The target is an alpha-macroglobulin receptor-binding domain-containing protein from hard ticks (Ixodidae), and the sequence here may be a single domain of it.

Target sequence: METHLTFQDTVLGLQALAAFATFVSKDPVDITVKVDGNGISESYNLKEDTKLVVQEKKVVRLPNKLTSEATGPGCALVSTTLKYNVHAASKSEGFELTATPSQEATDCSDLKLNISIRYDGKKPSNMAVLELKLLSGYVPDENHIYSLYRGKDVKLKRHEVEKNQVNFYFEEITSENKRFDVRLHREFAIEDAKPATVKVYDYYEQENSNSVPYSLVVPC

Starting binder, a nanobody of 119 residues: QVQLQESGGGLVQSGGSLRLSCAASRNIRLFKAVGWYRQAPGNQRELVASISYDGDTDYVDSVKGRFTISRDIAENTVYLQMNSLNPEDTAVYYCKGERYYSGKEYDYWGKGTQVTVSS

Modelled complex:
């Protein structure tokens, strides 16, 4: 994800790091740019000796909320560039989620998706929702879903089947891993089934979420 | 559309055996239950045997001990082995699949296969 982080969203590390040179020709510069964030606390001085040097810093610890402040005389151009694979460390605190597909080597008719959810926080989550987007041409095995209500470890509260997804509701998710399988069966052969997403979130605090992709294991 | 195709019917002498097959066009694991029903002329269609998603079987009393329902998940086929047939077993036998799909229940029927038991 490449997003300009502001005080509205989050100050990105690039406000903490980079000065771009549209103002390099500015007269005397004695600016201190202080950058604070997760895993970064730095101060950069732009002075007479360095005013013509473009200073860049990669922010390797992501996701990150960065705050930058510039003090002193002169002007500095700060440019932020976000270049993420959004697959990873945009993770919210709290939910750990995995979705691991498995299939027999040549069998495109059945997919087993092993789901593992844990919530690491001071308390268990509120009611949690797992939204499982379906692969094109696949439908959930609702008979198997109904068996999840009888499992002591899963404690499924409710599920909903919609055209393109299945929603699973849990009273809470704790720090103990909740593991179960969702089985998908092919109804129709669809060209090039694209990856789909599994997302978990707290029903009452929906920014508290995590998501992962899944796809077919064998070429179909 | 899910399609069910029965086969294996025919004419058999009293005391004989037949094996009916019900081939499904879709993954049989999607059915909540698959059952065999029969209908003699002038009668209502009646359940003969069923097999659930979990493999539990059920039979009407008149066929217990003589008929066996089974399935082959890899072949998407449900079978009815009929032994010790008598003329009262003469009927058209239908395969029925019951399925949840998008939260709704659907019933699917085959076209039927004739079983005739001669004395």
């Amino acid at each position: 994800m490449e997003t300009h982080l502001t005080f509205q969203d989050t100050v990105l590390g690039l406000q903490a790091l980079a000065a771009f040179a549209t103002f390099v020709s500015k007269d005397p510069v004695d600016i201190t740019v202080k950058v604070d964030g997760n895993g970064i606390s730095e101060s950069y001085n732009l002075k007479e000796d360095t005013k013509l040097v473009v200073q860049e810093k990669k922010v390797v610890r992501l996701p990150n909320k960065l705050t930058s402040e510039a003090t002193g005389p002169g002007c500095a151009l700060v440019s932020t560039t976000l270049k993420y694979n959004v697959h990873a460390a945009s993770k919210s605190e709290g939910f750990e989620l995995t979705a691991t597909p498995s299939q027999e080597a040549t069998d495109c008719s059945d997919l087993k998706l092993n789901i593992s959810i844990r919530y690491d926080g001071k308390k268990p989550s509120n009611m949690a929702v797992l939204e499982l987007k379906l692969l094109s041409g696949y439908v959930p095995d609702e008979n198997h879903i109904y068996s999840l209500y009888r499992g002591k470890d899963v404690k499924l509260k409710r599920h909903e089947v919609e055209k393109n997804q299945v929603n699973f509701y849990f009273e809470e998710i704790t720090s103990e891993n909740k593991r179960f399988d969702v089985r998908l069966h092919r109804e129709f052969a669809i060209e090039d089934a694209k990856p789909a997403t599994v997302k978990v979130y707290d029903y009452y605090e929906q920014e508290n979420s995590n998501s992962v992709p899944y796809s077919l294991v064998v070429p179909c | 559309q899910v399609q069910l195709q029965e086969s294996g019917g025919g004419l058999v002498q009293s005391g004989g055996s037949l094996r009916l097959s019900c081939a499904a066009s879709r993954n049989i694991r999607l059915f909540k239950a698959v059952g065999w029903y029969r209908q003699a002329p002038g009668n209502q269609r009646e359940l003969v045997a069923s097999i659930s998603y979990d493999g539990d079987t059920d039979y009407v009393d008149s066929v217990k001990g003589r008929f066996t329902i089974s399935r082959d998940i890899a072949e998407n086929t449900v079978y009815l082995q009929m032994n010790s047939l008598n003329p009262e077993d003469t009927a058209v036998y239908y395969c029925k699949g019951e399925r949840y799909y998008s939260g709704k229940e659907y019933d699917y029927w085959g076209k039927g296969t004739q079983v005739t038991v001669s004395s």

The site on the target spans helix residues E142, N143, H144 and Y146, strand residues D110, V139, P140, V161, R183 and H185, and loop residues D141, K163 and E187. Numbering runs sequentially along each chain and follows no antibody scheme.

All structures are predicted, and every verdict on binding is computed from them, not measured. Each step edits the best design so far, called the parent.

## Step 1: Y53F and Y100G

Q: What happens with Y53F in CDR2 and Y100G in CDR3?

A: The model finds this variant less likely to bind. Binder Y53 hydrogen-bonds to target D141 and rests against D141 and N143, while binder Y100 lies against target E142 and Y146. The edits remove the hydroxyl of the first and the whole side chain of the second, and no reliable pose emerges. Either loss could be responsible.

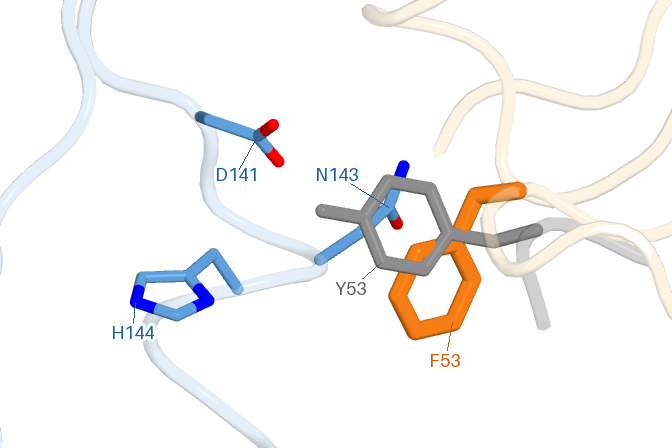
Y53F near target D141, N143 and H144, with the old side chain in gray, the new in orange and target residues in blue. Each close-up shows one of several predicted models, with close polar atoms joined by dashes; the discussion ignores those that don't recur across predictions.

## Step 2: N27S

Q: How does N27S in CDR1 fare?

A: Binding is predicted to be less likely, so the starting design remains the parent. Binder N27 hydrogen-bonds to target D110. Serine is also polar but may be too short to reach, though the variant's placement is too uncertain to tell.

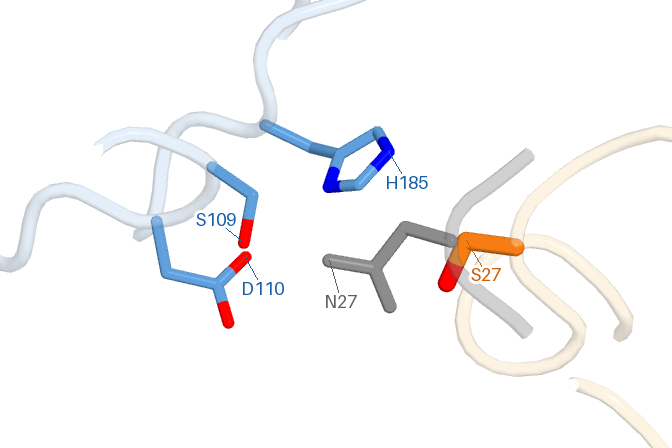
N27S beside target S109, D110 and H185.

## Step 3: R99S

Q: What does R99S do in CDR3?

A: It makes the design more likely to bind, by the model, and is carried forward. Binder R99 forms a salt bridge with target E187, whereas serine has no lasting contact. Elsewhere, binder Y100 gains packing against target N143, and binder N27 loses its hydrogen bond to target D110.

These changes do not readily explain the gain. In the new parent, however, binder R26 pairs with target E187 and binder R29 with target D110, so removing the long arginine may let the loops settle differently.

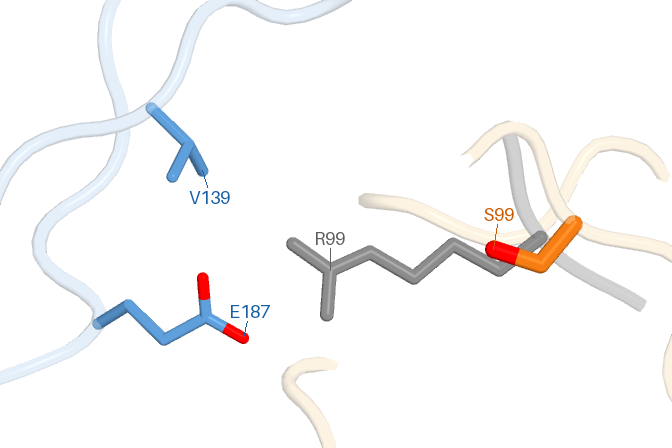
R99S with target V139 and E187.

## Step 4: R29H

Q: What follows from R29H in CDR1?

A: The modelled chance of binding falls sharply. Binder R29 makes a salt bridge with target D110 and leans on H185, while the variant has no dependable pose. Histidine is shorter and mostly uncharged, so it probably cannot sustain the pairing with aspartate.

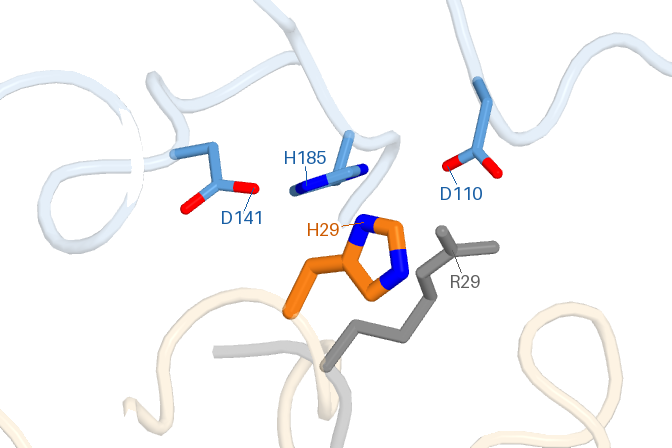
R29H among target D110, D141 and H185.

## Step 5: L30Y

Q: How does the design respond to L30Y in CDR1?

A: It becomes far less likely to bind, in the model's view. Binder L30 nestles against target V139 and H185, a natural place for a nonpolar side chain. The variant cannot be placed with confidence; tyrosine's rigid ring and hydroxyl may be too bulky or too polar here.

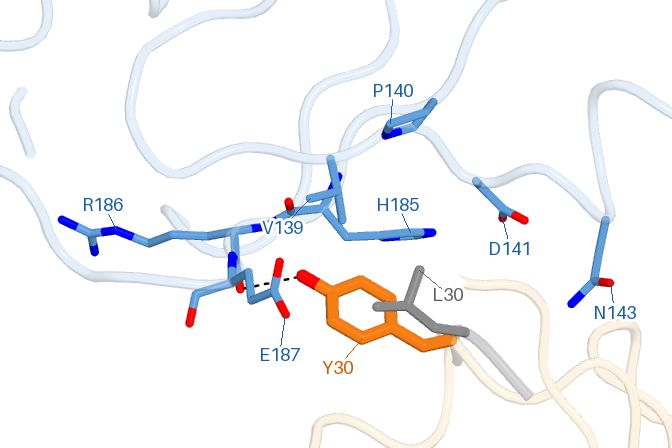
L30Y with target residues including V139, D141, N143 and H185.

## Step 6: L30V

Q: And L30V, at the same position?

A: Predicted binding is again far less likely, and the pose is uncertain. Valine stays nonpolar but is shorter and branches nearer the backbone, so it may fall short of target V139 and H185. Together with the tyrosine result, this suggests that leucine's particular shape matters.

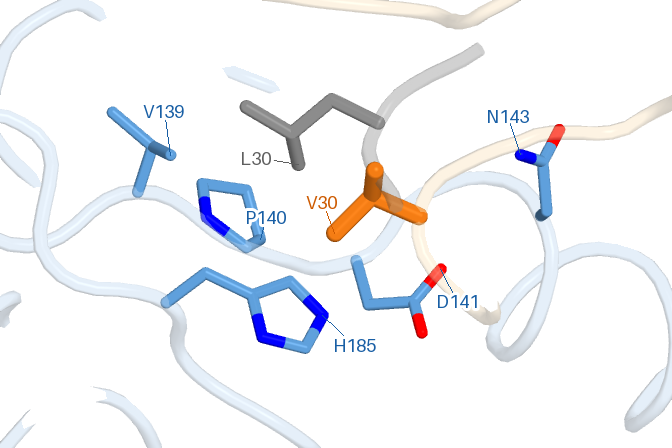
L30V with target V139, P140, D141, N143 and H185.

## Step 7: Y53S

Q: What is the effect of Y53S in CDR2?

A: The model rates it much less likely to bind and settles on no clear pose. Binder Y53 lays its ring against target D141 and N143 while hydrogen-bonding to D141. Serine keeps a hydroxyl, but probably lacks both the reach and the packing surface.

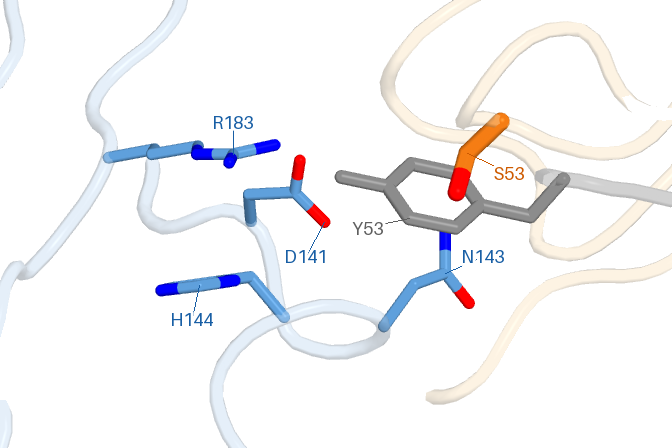
Y53S near target D141, N143, H144 and R183.

## Step 8: R26M

Q: Where does R26M in CDR1 leave the design?

A: It is far less likely to bind, by the model. Binder R26 forms a salt bridge with target E187. Methionine is long and flexible but uncharged, and losing that attraction may be why no trustworthy pose appears.

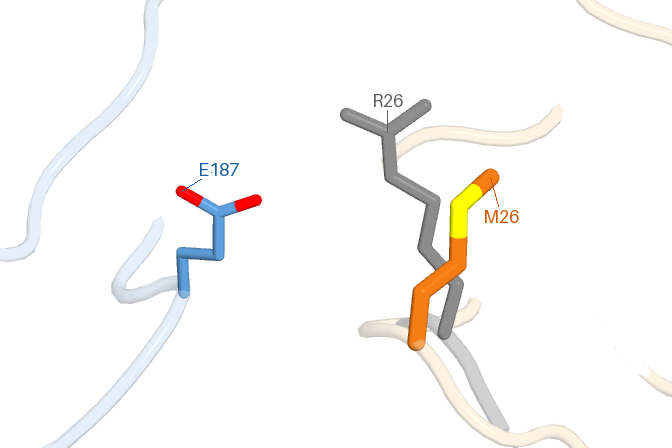
R26M beside target E187.

## Step 9: N27S and R29K

Q: What do N27S and R29K do together in CDR1?

A: The pair makes binding far more likely in the model, and both edits join R99S in the parent. Binder N27 only grazes target H185, but S27 packs against it. Binder K29 keeps arginine's salt bridge to target D110, adds one to D107, and packs against D110 instead of H185.

Lysine's compact charged tip may fit well between the aspartates. Unlike in step 2, N27 also has no hydrogen bond to lose. Neither edit is tested alone on this parent, so the credit cannot be divided.

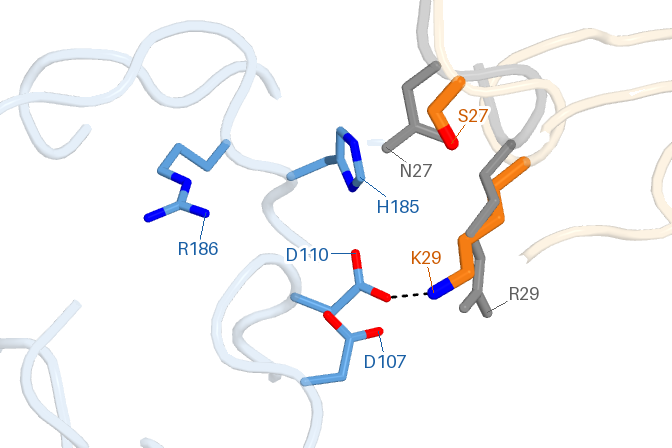
R29K and N27S with target D107, D110, H185 and R186.

## Step 10: D54R and S102T

Q: What comes of D54R in CDR2 with S102T in CDR3?

A: The computed likelihood of binding drops steeply. Binder D54 just brushes target R150, and binder S102 has a backbone hydrogen bond with target E142. The new arginine might repel R150, or threonine's extra methyl might disturb CDR3. With paired edits and no firm pose, the cause stays open.

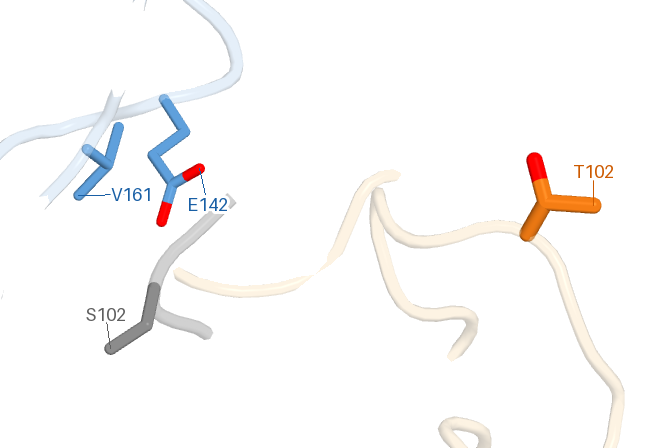
S102T laid onto the parent's pose, near target E142 and V161.

## Step 11: S27E

Q: How does S27E in CDR1 compare with the parent?

A: It is predicted to be much less likely to bind. Binder S27 sits against target H185, whereas the variant finds no convincing position. Glutamate adds bulk and a negative charge, which nearby target D110 may repel.

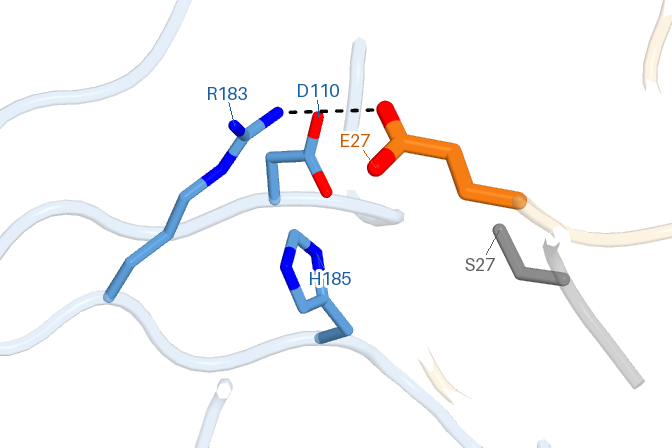
S27E among target D110, R183 and H185.

## Step 12: Y53R

Q: What does the model make of Y53R in CDR2?

A: It judges binding far less likely and offers no reliable pose. Arginine could in principle pair with target D141, but it may not reproduce tyrosine's fit against D141 and N143. The like charge of target R183 could also count against it.

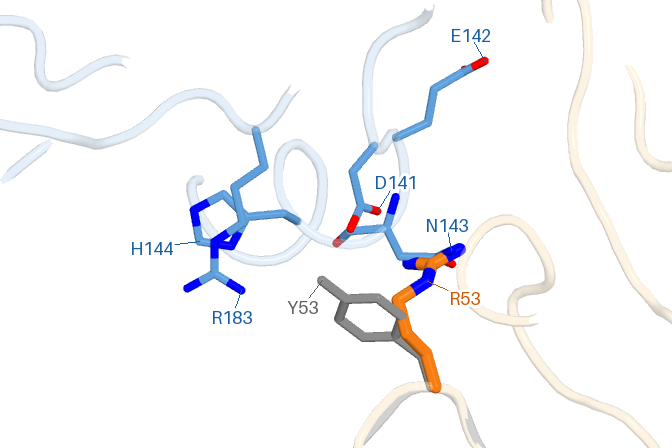
Y53R overlaid on the parent's pose, with target D141, E142, N143, H144 and R183.

## Step 13: G103R

Q: What happens with G103R in CDR3?

A: This variant is much less likely to bind, by the model, and its pose is unresolved. Binder G103 shares a backbone hydrogen bond with target E142. Glycine allows close approach and unusual backbone angles, either of which a large side chain could prevent.

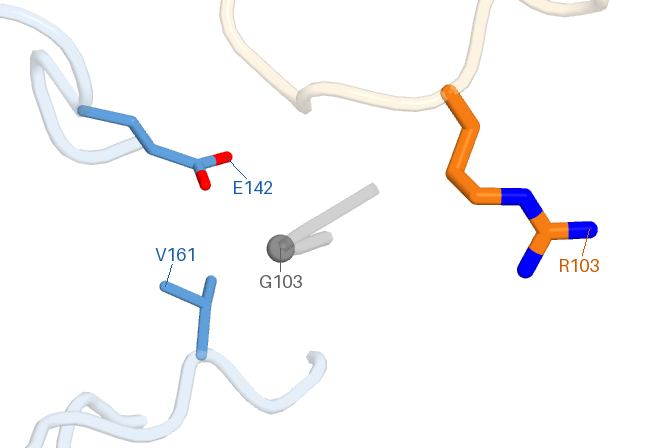
G103R superimposed on the parent's pose, beside target E142 and V161.

## Step 14: F31I

Q: How does F31I in CDR1 turn out?

A: Binding becomes far less likely in the prediction. Binder F31 has a backbone hydrogen bond with target N143, which isoleucine scarcely touches. Binder L30 also loses its backbone bond to N143, although binder K29 gains one, and binder Y53 loses its hydrogen bond and packing with target D141. The phenyl ring may therefore brace both CDR1 and CDR2.

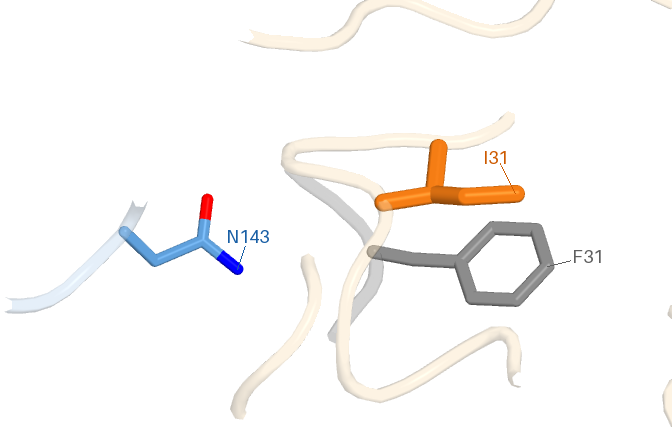
F31I next to target N143.

## Step 15: Y53M

Q: What about Y53M in CDR2?

A: The model puts the chance of binding far lower, with no secure placement. Methionine offers nonpolar surface, but neither tyrosine's flat ring against target D141 and N143 nor its hydroxyl for D141. The substitutions tried here are consistent with a need for both features.

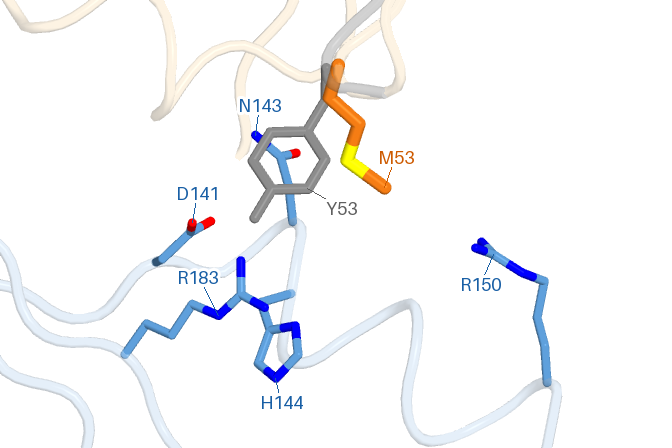
Y53M with target D141, N143, H144, R150 and R183.

## Step 16: R26N

Q: What is the result of R26N in CDR1?

A: The design is expected to be far less likely to bind, and its pose is doubtful. Asparagine can hydrogen-bond, but it is short and neutral. As with methionine, the probable cost is binder R26's salt bridge to target E187.

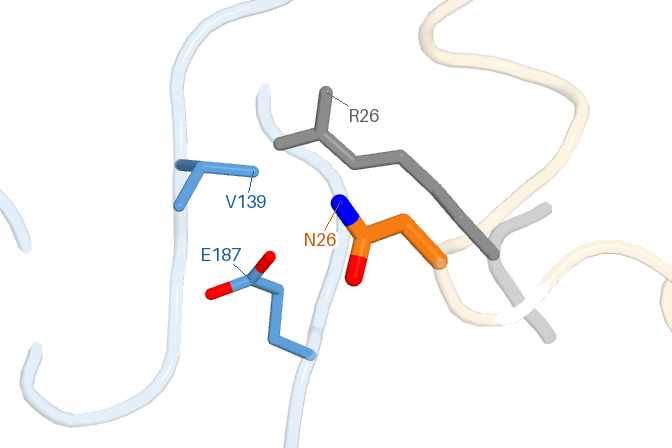
R26N near target V139 and E187.

## Step 17: S27G and K32R

Q: How do S27G and K32R fare together in CDR1?

A: They leave the design much less likely to bind, by the model, and without a clear pose. Binder S27 rests on target H185, while binder K32 only skims target N143. Glycine may lose that packing and loosen the loop, or arginine's broader tip may crowd its neighbours. This step cannot separate the two.

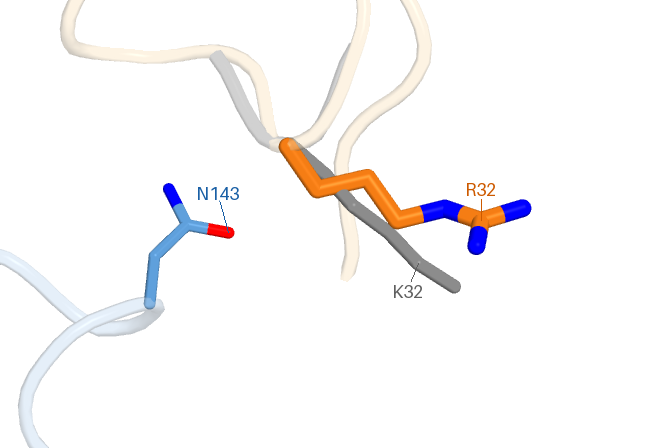
K32R laid onto the parent's pose, beside target N143.

## Step 18: E105L

Q: What does E105L in CDR3 change?

A: The model finds the design more likely to bind, and the edit is kept. Neither glutamate nor leucine holds a steady contact with the target, so contacts do not explain the gain. Removing a negative charge may ease the approach to an acidic site, or leucine may steady the loop.

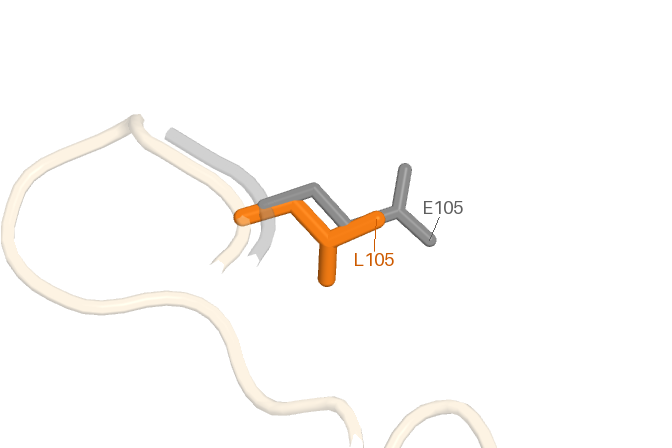
E105L, with no target residue close enough to be drawn.

## The final design

The best design carries N27S, R29K, R99S and E105L. By the model, it is far more likely to bind than the start, and its interface is predicted with confidence.

Final sequence: QVQLQESGGGLVQSGGSLRLSCAASRSIKLFKAVGWYRQAPGNQRELVASISYDGDTDYVDSVKGRFTISRDIAENTVYLQMNSLNPEDTAVYYCKGESYYSGKLYDYWGKGTQVTVSS

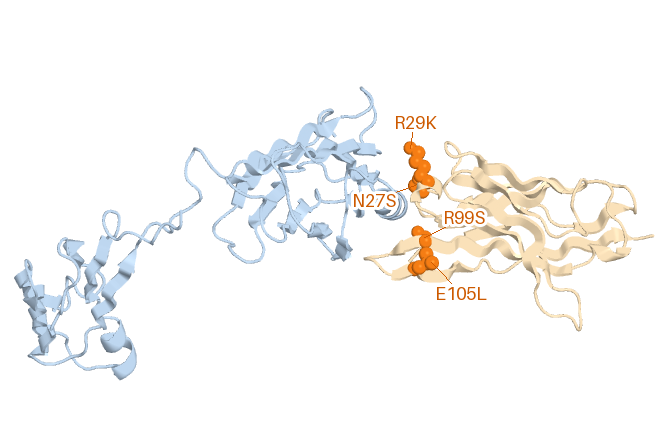
The whole final complex, with the target in pale blue, the binder in pale orange and side chains that differ from the start as orange spheres.

## What this target wants

The predictions favor positive charges in CDR1 facing the target's acidic residues: binder R26 with target E187, and binder K29 with target D110. Alongside K29, they favor a small serine at binder position 27, against target H185. Binder position 30 suits leucine, which in the final design packs against target D141 and H185 and has a backbone hydrogen bond with N143.

Aromatic residues carry much of the rest. Binder Y53 brings a ring and a hydroxyl to target D141, and binder F31 appears to support that arrangement. Binder Y100 covers target E142, N143 and Y146, though it is never edited alone. Glycine suits binder position 103, at the backbone bond with target E142.

The predictions argue against neutralizing binder position 26 or 29, placing an acid at 27, resizing L30, or replacing F31 or Y53. Despite the site's acidic residues, they also disfavor arginine at binder positions 53 and 103, and prefer the uncharged S99 and L105, neither of which makes steady contact with the target.